# Substitutions in a minibinder against a small secreted Streptomyces protein

The target is a small secreted protein from Streptomyces, or possibly one domain of it.

Target sequence: MNKKLAAALTGGAALVLTLTGCGDDGADTAAWAKKVCDKVKPQVDKIQQANKSINEASQQKKSPEEVQKIDSAAFQDISEAYKALADAVDDAGIPPVENGEKLETNAVDELKGLSKSYAGLKKTVDELDTGDQSEFAEGLKGLAQELGRLGESGDKSLQKLQSGELGQAMSEQEGCRKASPGSTPTT

Starting binder sequence: MRRRGRESLEELLRRMSNFEIIMFFIMFMIMRYGSKELREEAKEVFEEMAEISGSPFLYRLAKAL

Co-folded model of the target and the binder:
Amino acid sequence: MNKKLAAALTGGAALVLTLTGCGDDGADTAAWAKKVCDKVKPQVDKIQQANKSINEASQQKKSPEEVQKIDSAAFQDISEAYKALADAVDDAGIPPVENGEKLETNAVDELKGLSKSYAGLKKTVDELDTGDQSEFAEGLKGLAQELGRLGESGDKSLQKLQSGELGQAMSEQEGCRKASPGSTPTT
Amino acid sequence: MRRRGRESLEELLRRMSNFEIIMFFIMFMIMRYGSKELREEAKEVFEEMAEISGSPFLYRLAKAL
């Protein structure tokens, strides 16, 4: 163990304190990833549960009114989850990697944008005419077009975070690993 | 020779993004409530989304419409 190196790392941490509050530079990429990924998992689970509710309702013979209510609640939950993800990244602070401030800012902005987009989808579904099945179905096609433009954005935002220097640290965190497919070669 | 993506449905569901799952739901509701003409229009939407996402599952949804 080299005690001189420990003192140097302590000095670096002091600089981070003056700029970003009580942050450590040395071992702090893993700490940043843990802080984010611990908060990420509940929100990803919330999104998945909302999707499950939508899917189960579609397989049952529910009325257009029941479907509208379920979708509205699910889009609300997804919107809230993306906002909470944005807050989790924002609260974690600037990750101690090259371009960390830009990576954080971009991720927060994109996640907030997704939150707003799902709130918009909620408004769209709330406005569908449930008294006319033909008009309800026509509105669903419009909803599919809006969602199709957005769903790709959400995946890309998280992929950008996970594809850089932070991605390795995040992939080691339980909260972020369980959001991916199993433990096959694609980690 | 390239395979056509022979994943089981369970493996596919584990890989589905949020938008793919909701697109499945919307497809099912359009089938239930939509006219044949609307289903044909929606088929084009789902094919486009399948190309964007690279999801064989969304292509299956489009074929069901």

All structures and outcomes here come from computed predictions, not from measurements.

## Trial 1

Problem: Binder Ser17 hydrogen-bonds to target Asp155, while binder Tyr33 bonds to the target's Lys62 backbone and rests on Pro64, Gln133 and Phe136. What do p.Ser17Glu and p.Tyr33Glu do together?

Solution: Predicted binding is weaker, and no reliable pose emerges. Glu17 may repel Asp155, or Glu33 may suit the largely nonpolar patch poorly.

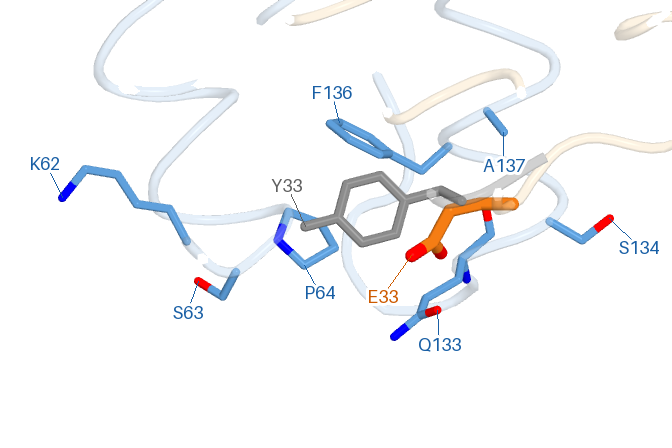
p.Tyr33Glu laid onto the parent pose near target Lys62, Pro64 and Phe136, with the old side chain gray, the new orange and the target blue. These views use one predicted model apiece and draw its polar contacts as dashes; the text goes by what most predictions agree on, which may be fewer bonds.

## Trial 2

Problem: Binder Arg32 hydrogen-bonds to the target backbone at Ser58 and Gln60. What follows from p.Arg32His with p.Tyr33His, which replaces the ring on target Pro64?

Solution: Predicted affinity is lower, with the binder's placement uncertain. Histidine is shorter than arginine and less hydrophobic than tyrosine; either could matter.

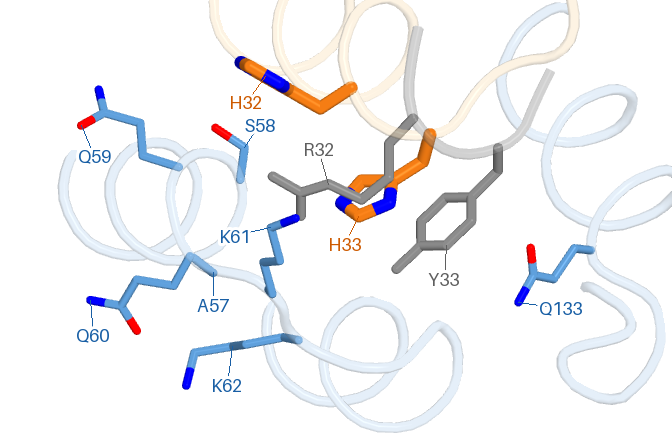
p.Arg32His and p.Tyr33His laid onto the parent pose near target Ser58, Gln60 and Gln133.

## Trial 3

Problem: Can p.Arg32Asn alone substitute for arginine's bonds to the target backbone?

Solution: The variant has weaker predicted binding and no dependable pose. Asparagine can donate hydrogen bonds but probably lacks the reach.

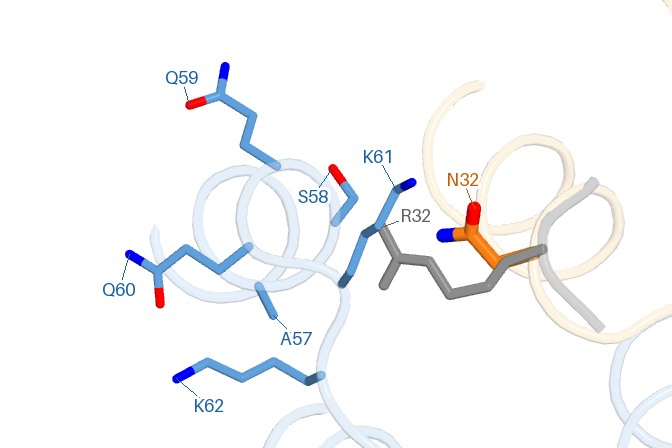
p.Arg32Asn beside target Ser58 and Gln60.

## Trial 4

Problem: Binder Phe19 lies on target Leu147, Gly148 and Gly151, and binder Leu38 on target Ala137, Glu138 and Lys141. How do p.Phe19Asn and p.Leu38Lys fare?

Solution: Predicted affinity falls, and the docking is unresolved. Both replace hydrophobic side chains with polar ones, so lost packing at either site is plausible.

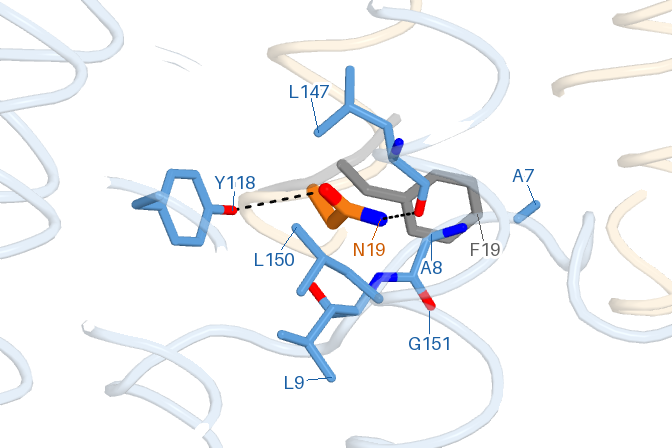
p.Phe19Asn near target Leu147 and Gly151.

## Trial 5

Problem: Binder Ile26 sits against target Leu140, Leu143 and Ala144. What does p.Ile26Val change?

Solution: Binding is predicted to be weaker, without a trustworthy pose. Valine, one carbon smaller, may underfill this hydrophobic patch.

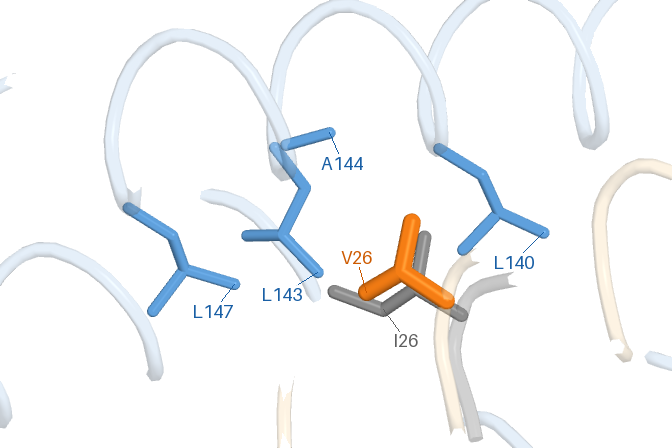
p.Ile26Val with target Leu140, Leu143, Ala144 and Leu147.

## Trial 6

Problem: Binder Phe24 only grazes target Asn55 and Ser58, whereas binder Ile26 occupies the patch around target Leu140. What about p.Phe24Ser with p.Ile26Lys?

Solution: The pair gives lower predicted affinity and no settled pose. A charge among leucines is the likelier cause, though neither substitution is isolated.

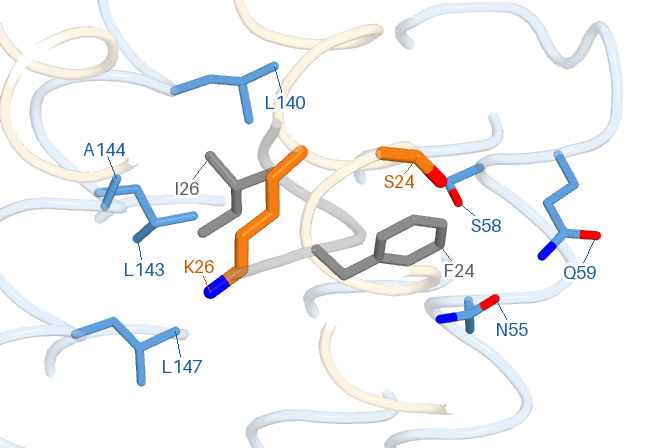
p.Phe24Ser and p.Ile26Lys laid onto the parent pose near target Asn55, Ser58 and Leu140.

## Trial 7

Problem: How does p.Arg32Asp affect the site where arginine bonds to the backbone of target Ser58 and Gln60?

Solution: Predicted binding weakens, and the pose is in doubt. Aspartate is short and cannot donate to backbone carbonyls, so the position seems to need a long donor.

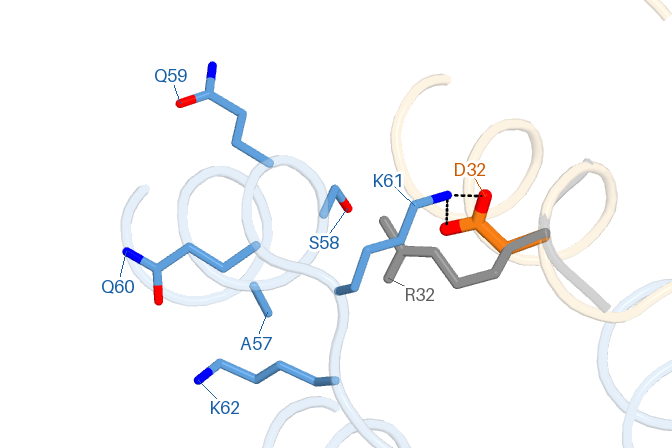
p.Arg32Asp beside target Ser58, Gln60 and Lys62.

## Trial 8

Problem: Binder Leu38 meets target Ala137, Glu138 and Lys141. What is the effect of p.Leu38Met?

Solution: Predicted affinity is lower, with no reliable placement. Leucine's branched shape may fit better than a flexible chain, hydrophobic or not.

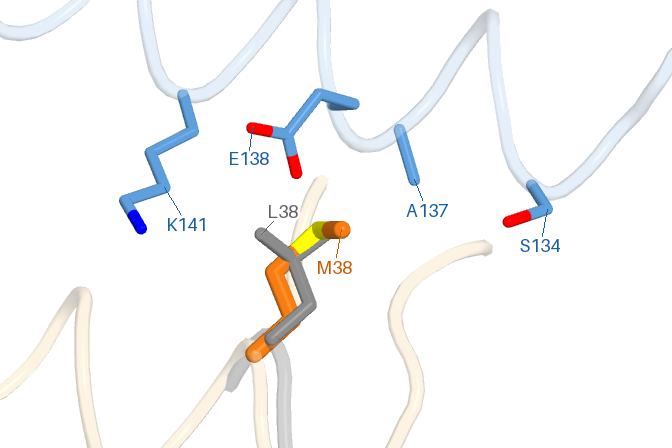
p.Leu38Met near target Ala137, Glu138 and Lys141.

## Trial 9

Problem: Binder Arg15 has no stable target contact, and binder Val45 leans on target Gln145. What do p.Arg15Ile and p.Val45Lys bring?

Solution: They bring weaker predicted binding and an uncertain pose. Lys45 might disturb the packing, but an indirect effect of Ile15 remains possible.

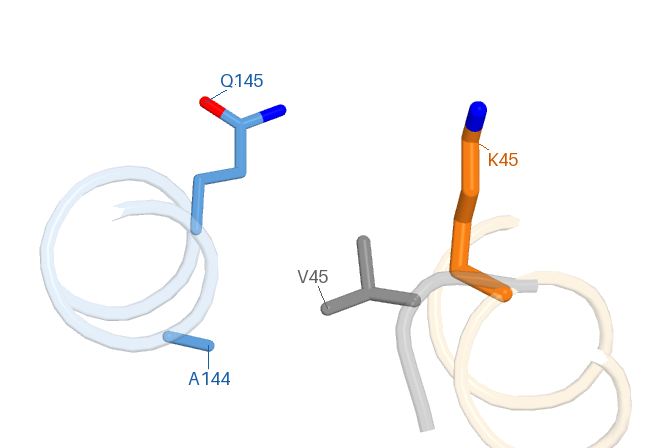
p.Val45Lys beside target Ala144 and Gln145.

## Trial 10

Problem: Binder Met49 covers target Gly148. How does p.Met49Glu compare?

Solution: Its predicted affinity is lower, and the binder finds no clear position. A carboxylate probably covers the exposed glycine surface poorly.

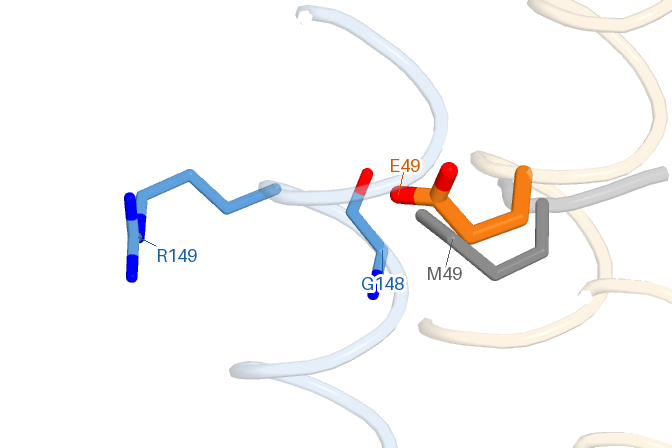
p.Met49Glu near target Gly148 and Arg149.

## Trial 11

Problem: Binder Arg14 makes no lasting target contact, while binder Tyr33 bonds to the target's Lys62 backbone and rests on Pro64, Gln133 and Phe136. What happens with p.Arg14Gln and p.Tyr33Phe?

Solution: Predicted binding is stronger, and this variant becomes the parent sequence. Gln14 brushes target Gly182, Ser183 and Thr184. Phe33 keeps the ring's packing without the hydrogen bond. Binder Arg32 now contacts target Lys61 and bonds to the backbone of Lys62 instead of Ser58. The ring seems to matter more than its hydroxyl, but neither substitution can be credited alone.

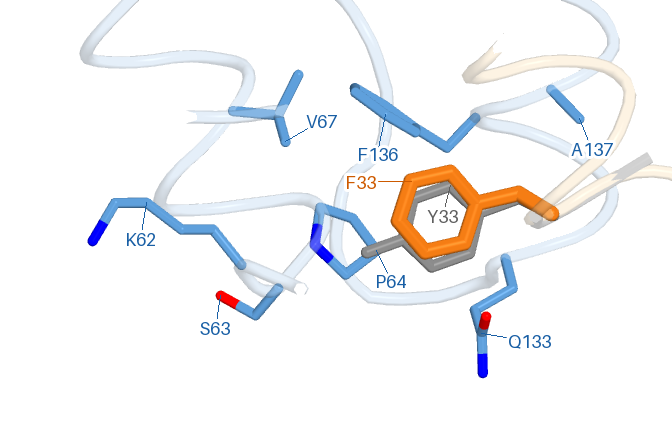
p.Tyr33Phe among target Lys62, Pro64, Gln133 and Phe136.

## Trial 12

Problem: Binder Asn18 touches target Ile47 and hydrogen-bonds to Asn51 and Tyr118. What does p.Asn18Leu do?

Solution: Predicted affinity is much lower, with no credible pose. Leucine is similar in size, but its side chain cannot hydrogen-bond, which likely leaves polar partners unsatisfied.

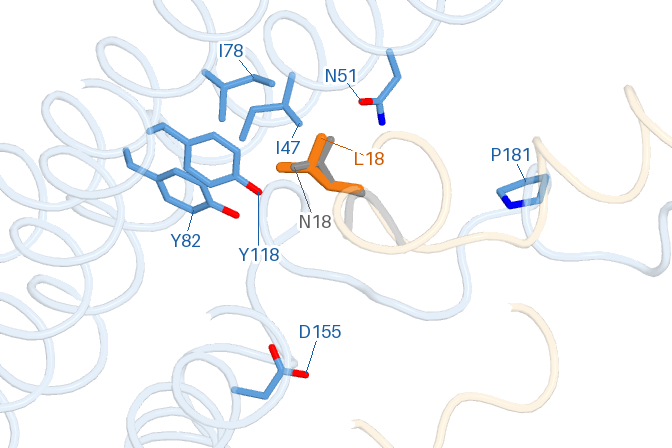
p.Asn18Leu near target Ile47, Asn51 and Tyr118.

## Trial 13

Problem: Binder Leu12, in the first helix, has no persistent target contact. Does p.Leu12Val matter?

Solution: Predicted binding is weaker. Val12 also lacks steady contacts, so these offer no explanation; valine's lower helix propensity might contribute.

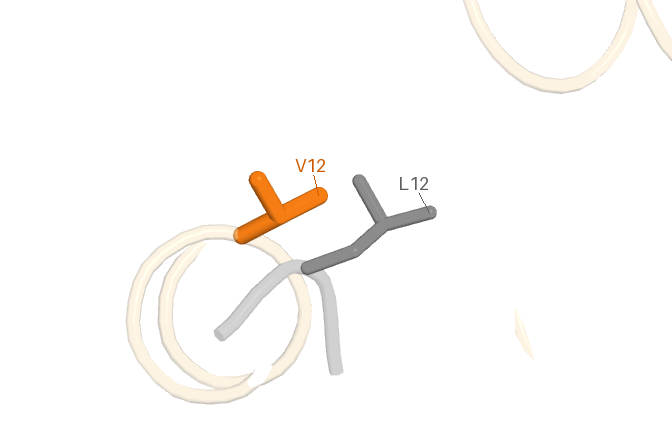
p.Leu12Val, with the old binder laid onto the new pose and no target residue close enough to draw.

## Trial 14

Problem: Binder Phe25, in the second helix, presses on target Ile54, Ala57, Ser58, Val67 and Asp71. What results from p.Phe25Ser?

Solution: Predicted affinity is much higher, so the substitution joins the parent sequence. Ser25 touches target Ile54 and Asn55 and hydrogen-bonds to the latter. Binder Leu9 gains contact with target Gln59, and binder Asn18 packs against target Asn51 and trades its bond to Tyr118 for one to Asp155. Binder Phe19 and Ile22 lose target Leu147 and Phe75, respectively. Removing the bulky ring may let the helix settle more favorably.

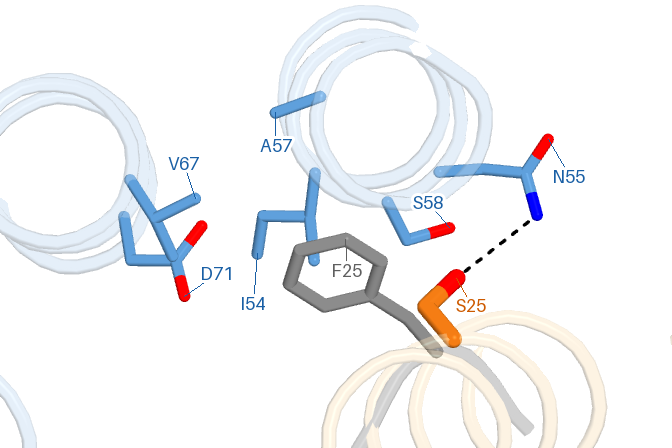
p.Phe25Ser near target Ile54, Asn55 and Ser58.

## Trial 15

Problem: Binder Gly5 lies in a loop without steady target contact. What does p.Gly5Thr change?

Solution: Predicted binding is about the same, and the parent sequence stays. Thr5 gains no stable contact, and binder Ile30 loses its packing against target Lys141 at little apparent cost.

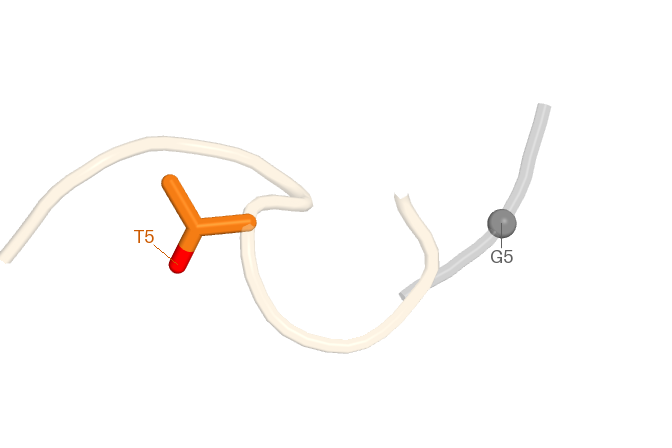
p.Gly5Thr, with the old binder laid onto the new pose and no target residue within drawing range.

## Trial 16

Problem: Binder Arg2, in the same loop, has no regular target partner. How does p.Arg2Asn fare?

Solution: Predicted affinity is essentially unchanged, so the substitution is not kept. Asn2 has no regular partner either, suggesting that this charge contributes little.

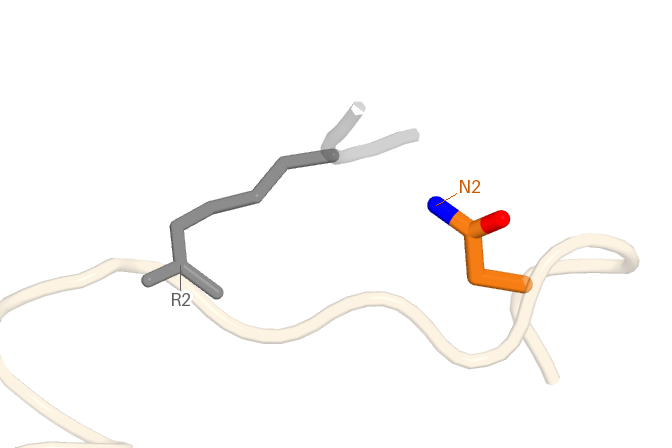
p.Arg2Asn, with the old binder laid onto the new pose and no target residue near enough to show.

## Trial 17

Problem: In the binder's third helix, Glu48 skims target Gln145, and Met49 rests on target Gln145 and Gly148. What follows from p.Glu48Arg with p.Met49Val?

Solution: Binding is predicted to weaken. Arg48 has no steady contact, Val49 retains only Gly148, and binder Asn18 loses a bond to target Asp155. Valine may be too short, although the charge reversal could also contribute.

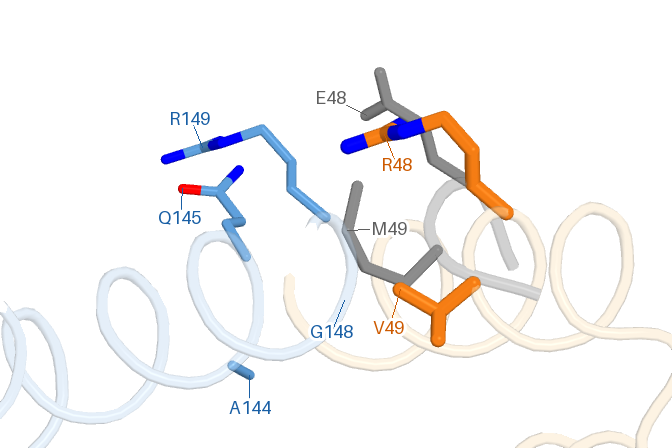
p.Glu48Arg and p.Met49Val near target Gln145, Gly148 and Arg149.

## Trial 18

Problem: Binder Phe19 lies on target Gly148, Gly151 and Glu152, its backbone bonded to Asp155, and binder Phe28 covers target Ser58 and Gln59. What do p.Phe19Tyr and p.Phe28Ser do?

Solution: Predicted binding is much weaker. Tyr19 keeps those contacts and adds target Leu147, while Ser28 hardly reaches its partners. Binder Ile22 regains target Phe75, and binder Phe46 loses target Ala144. Removal of the ring at 28 is a plausible cause, but the hydroxyl at 19 cannot be excluded.

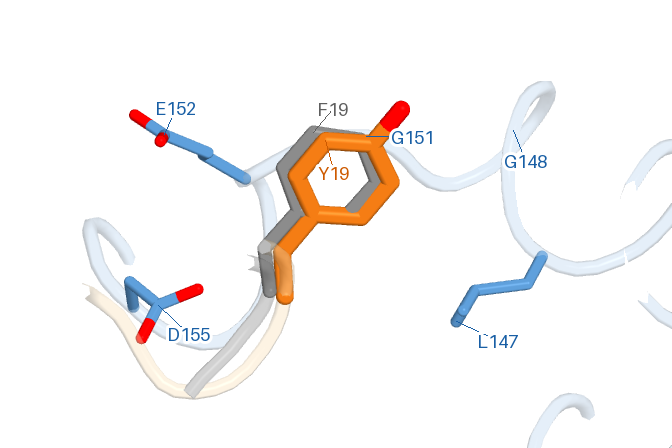
p.Phe19Tyr beside target Leu147, Gly148, Gly151 and Glu152.

## The resulting design

The best design carries p.Arg14Gln, p.Phe25Ser and p.Tyr33Phe. Its modelled interface is confident, and its predicted binding is much stronger than the starting binder's.

Final binder sequence: MRRRGRESLEELLQRMSNFEIIMFSIMFMIMRFGSKELREEAKEVFEEMAEISGSPFLYRLAKAL

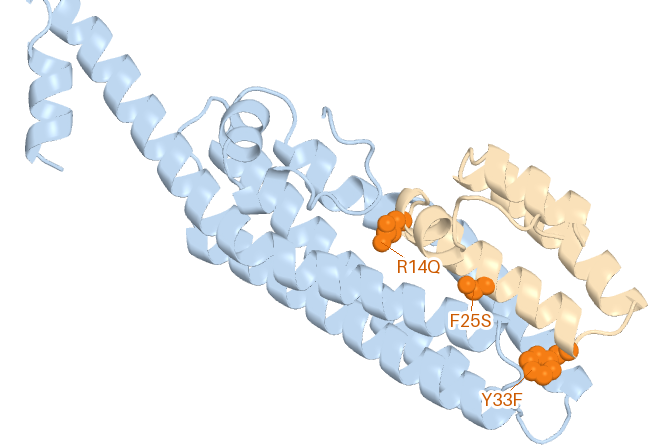
The whole final complex, with the target pale blue, the binder pale orange and side chains that differ from the start as orange spheres.

## What the target wants

The predictions favor a binder whose second helix lays hydrophobic side chains along the target's Leu140 to Gly151 stretch, with Ile26 filling the leucine patch. Polar positions appear equally specific: Asn18 bonds to target Asn51 and Asp155, a small Ser25 bonds to target Asn55, and a long Arg32 reaches the target's Gln60 and Lys62 backbone. Binder Leu38 and Met49 supply nonpolar packing from the third helix. Phenylalanines at binder positions 19, 28 and 33, and Val45, also look suitable, though they were only changed in pairs of substitutions.

The predictions disfavor phenylalanine at binder position 25, leucine at 18, shorter side chains at 26 or 32, methionine at 38 and charges on the hydrophobic face. Positions 2 and 5 seem tolerant, but Leu12 is worth keeping even without a steady target contact.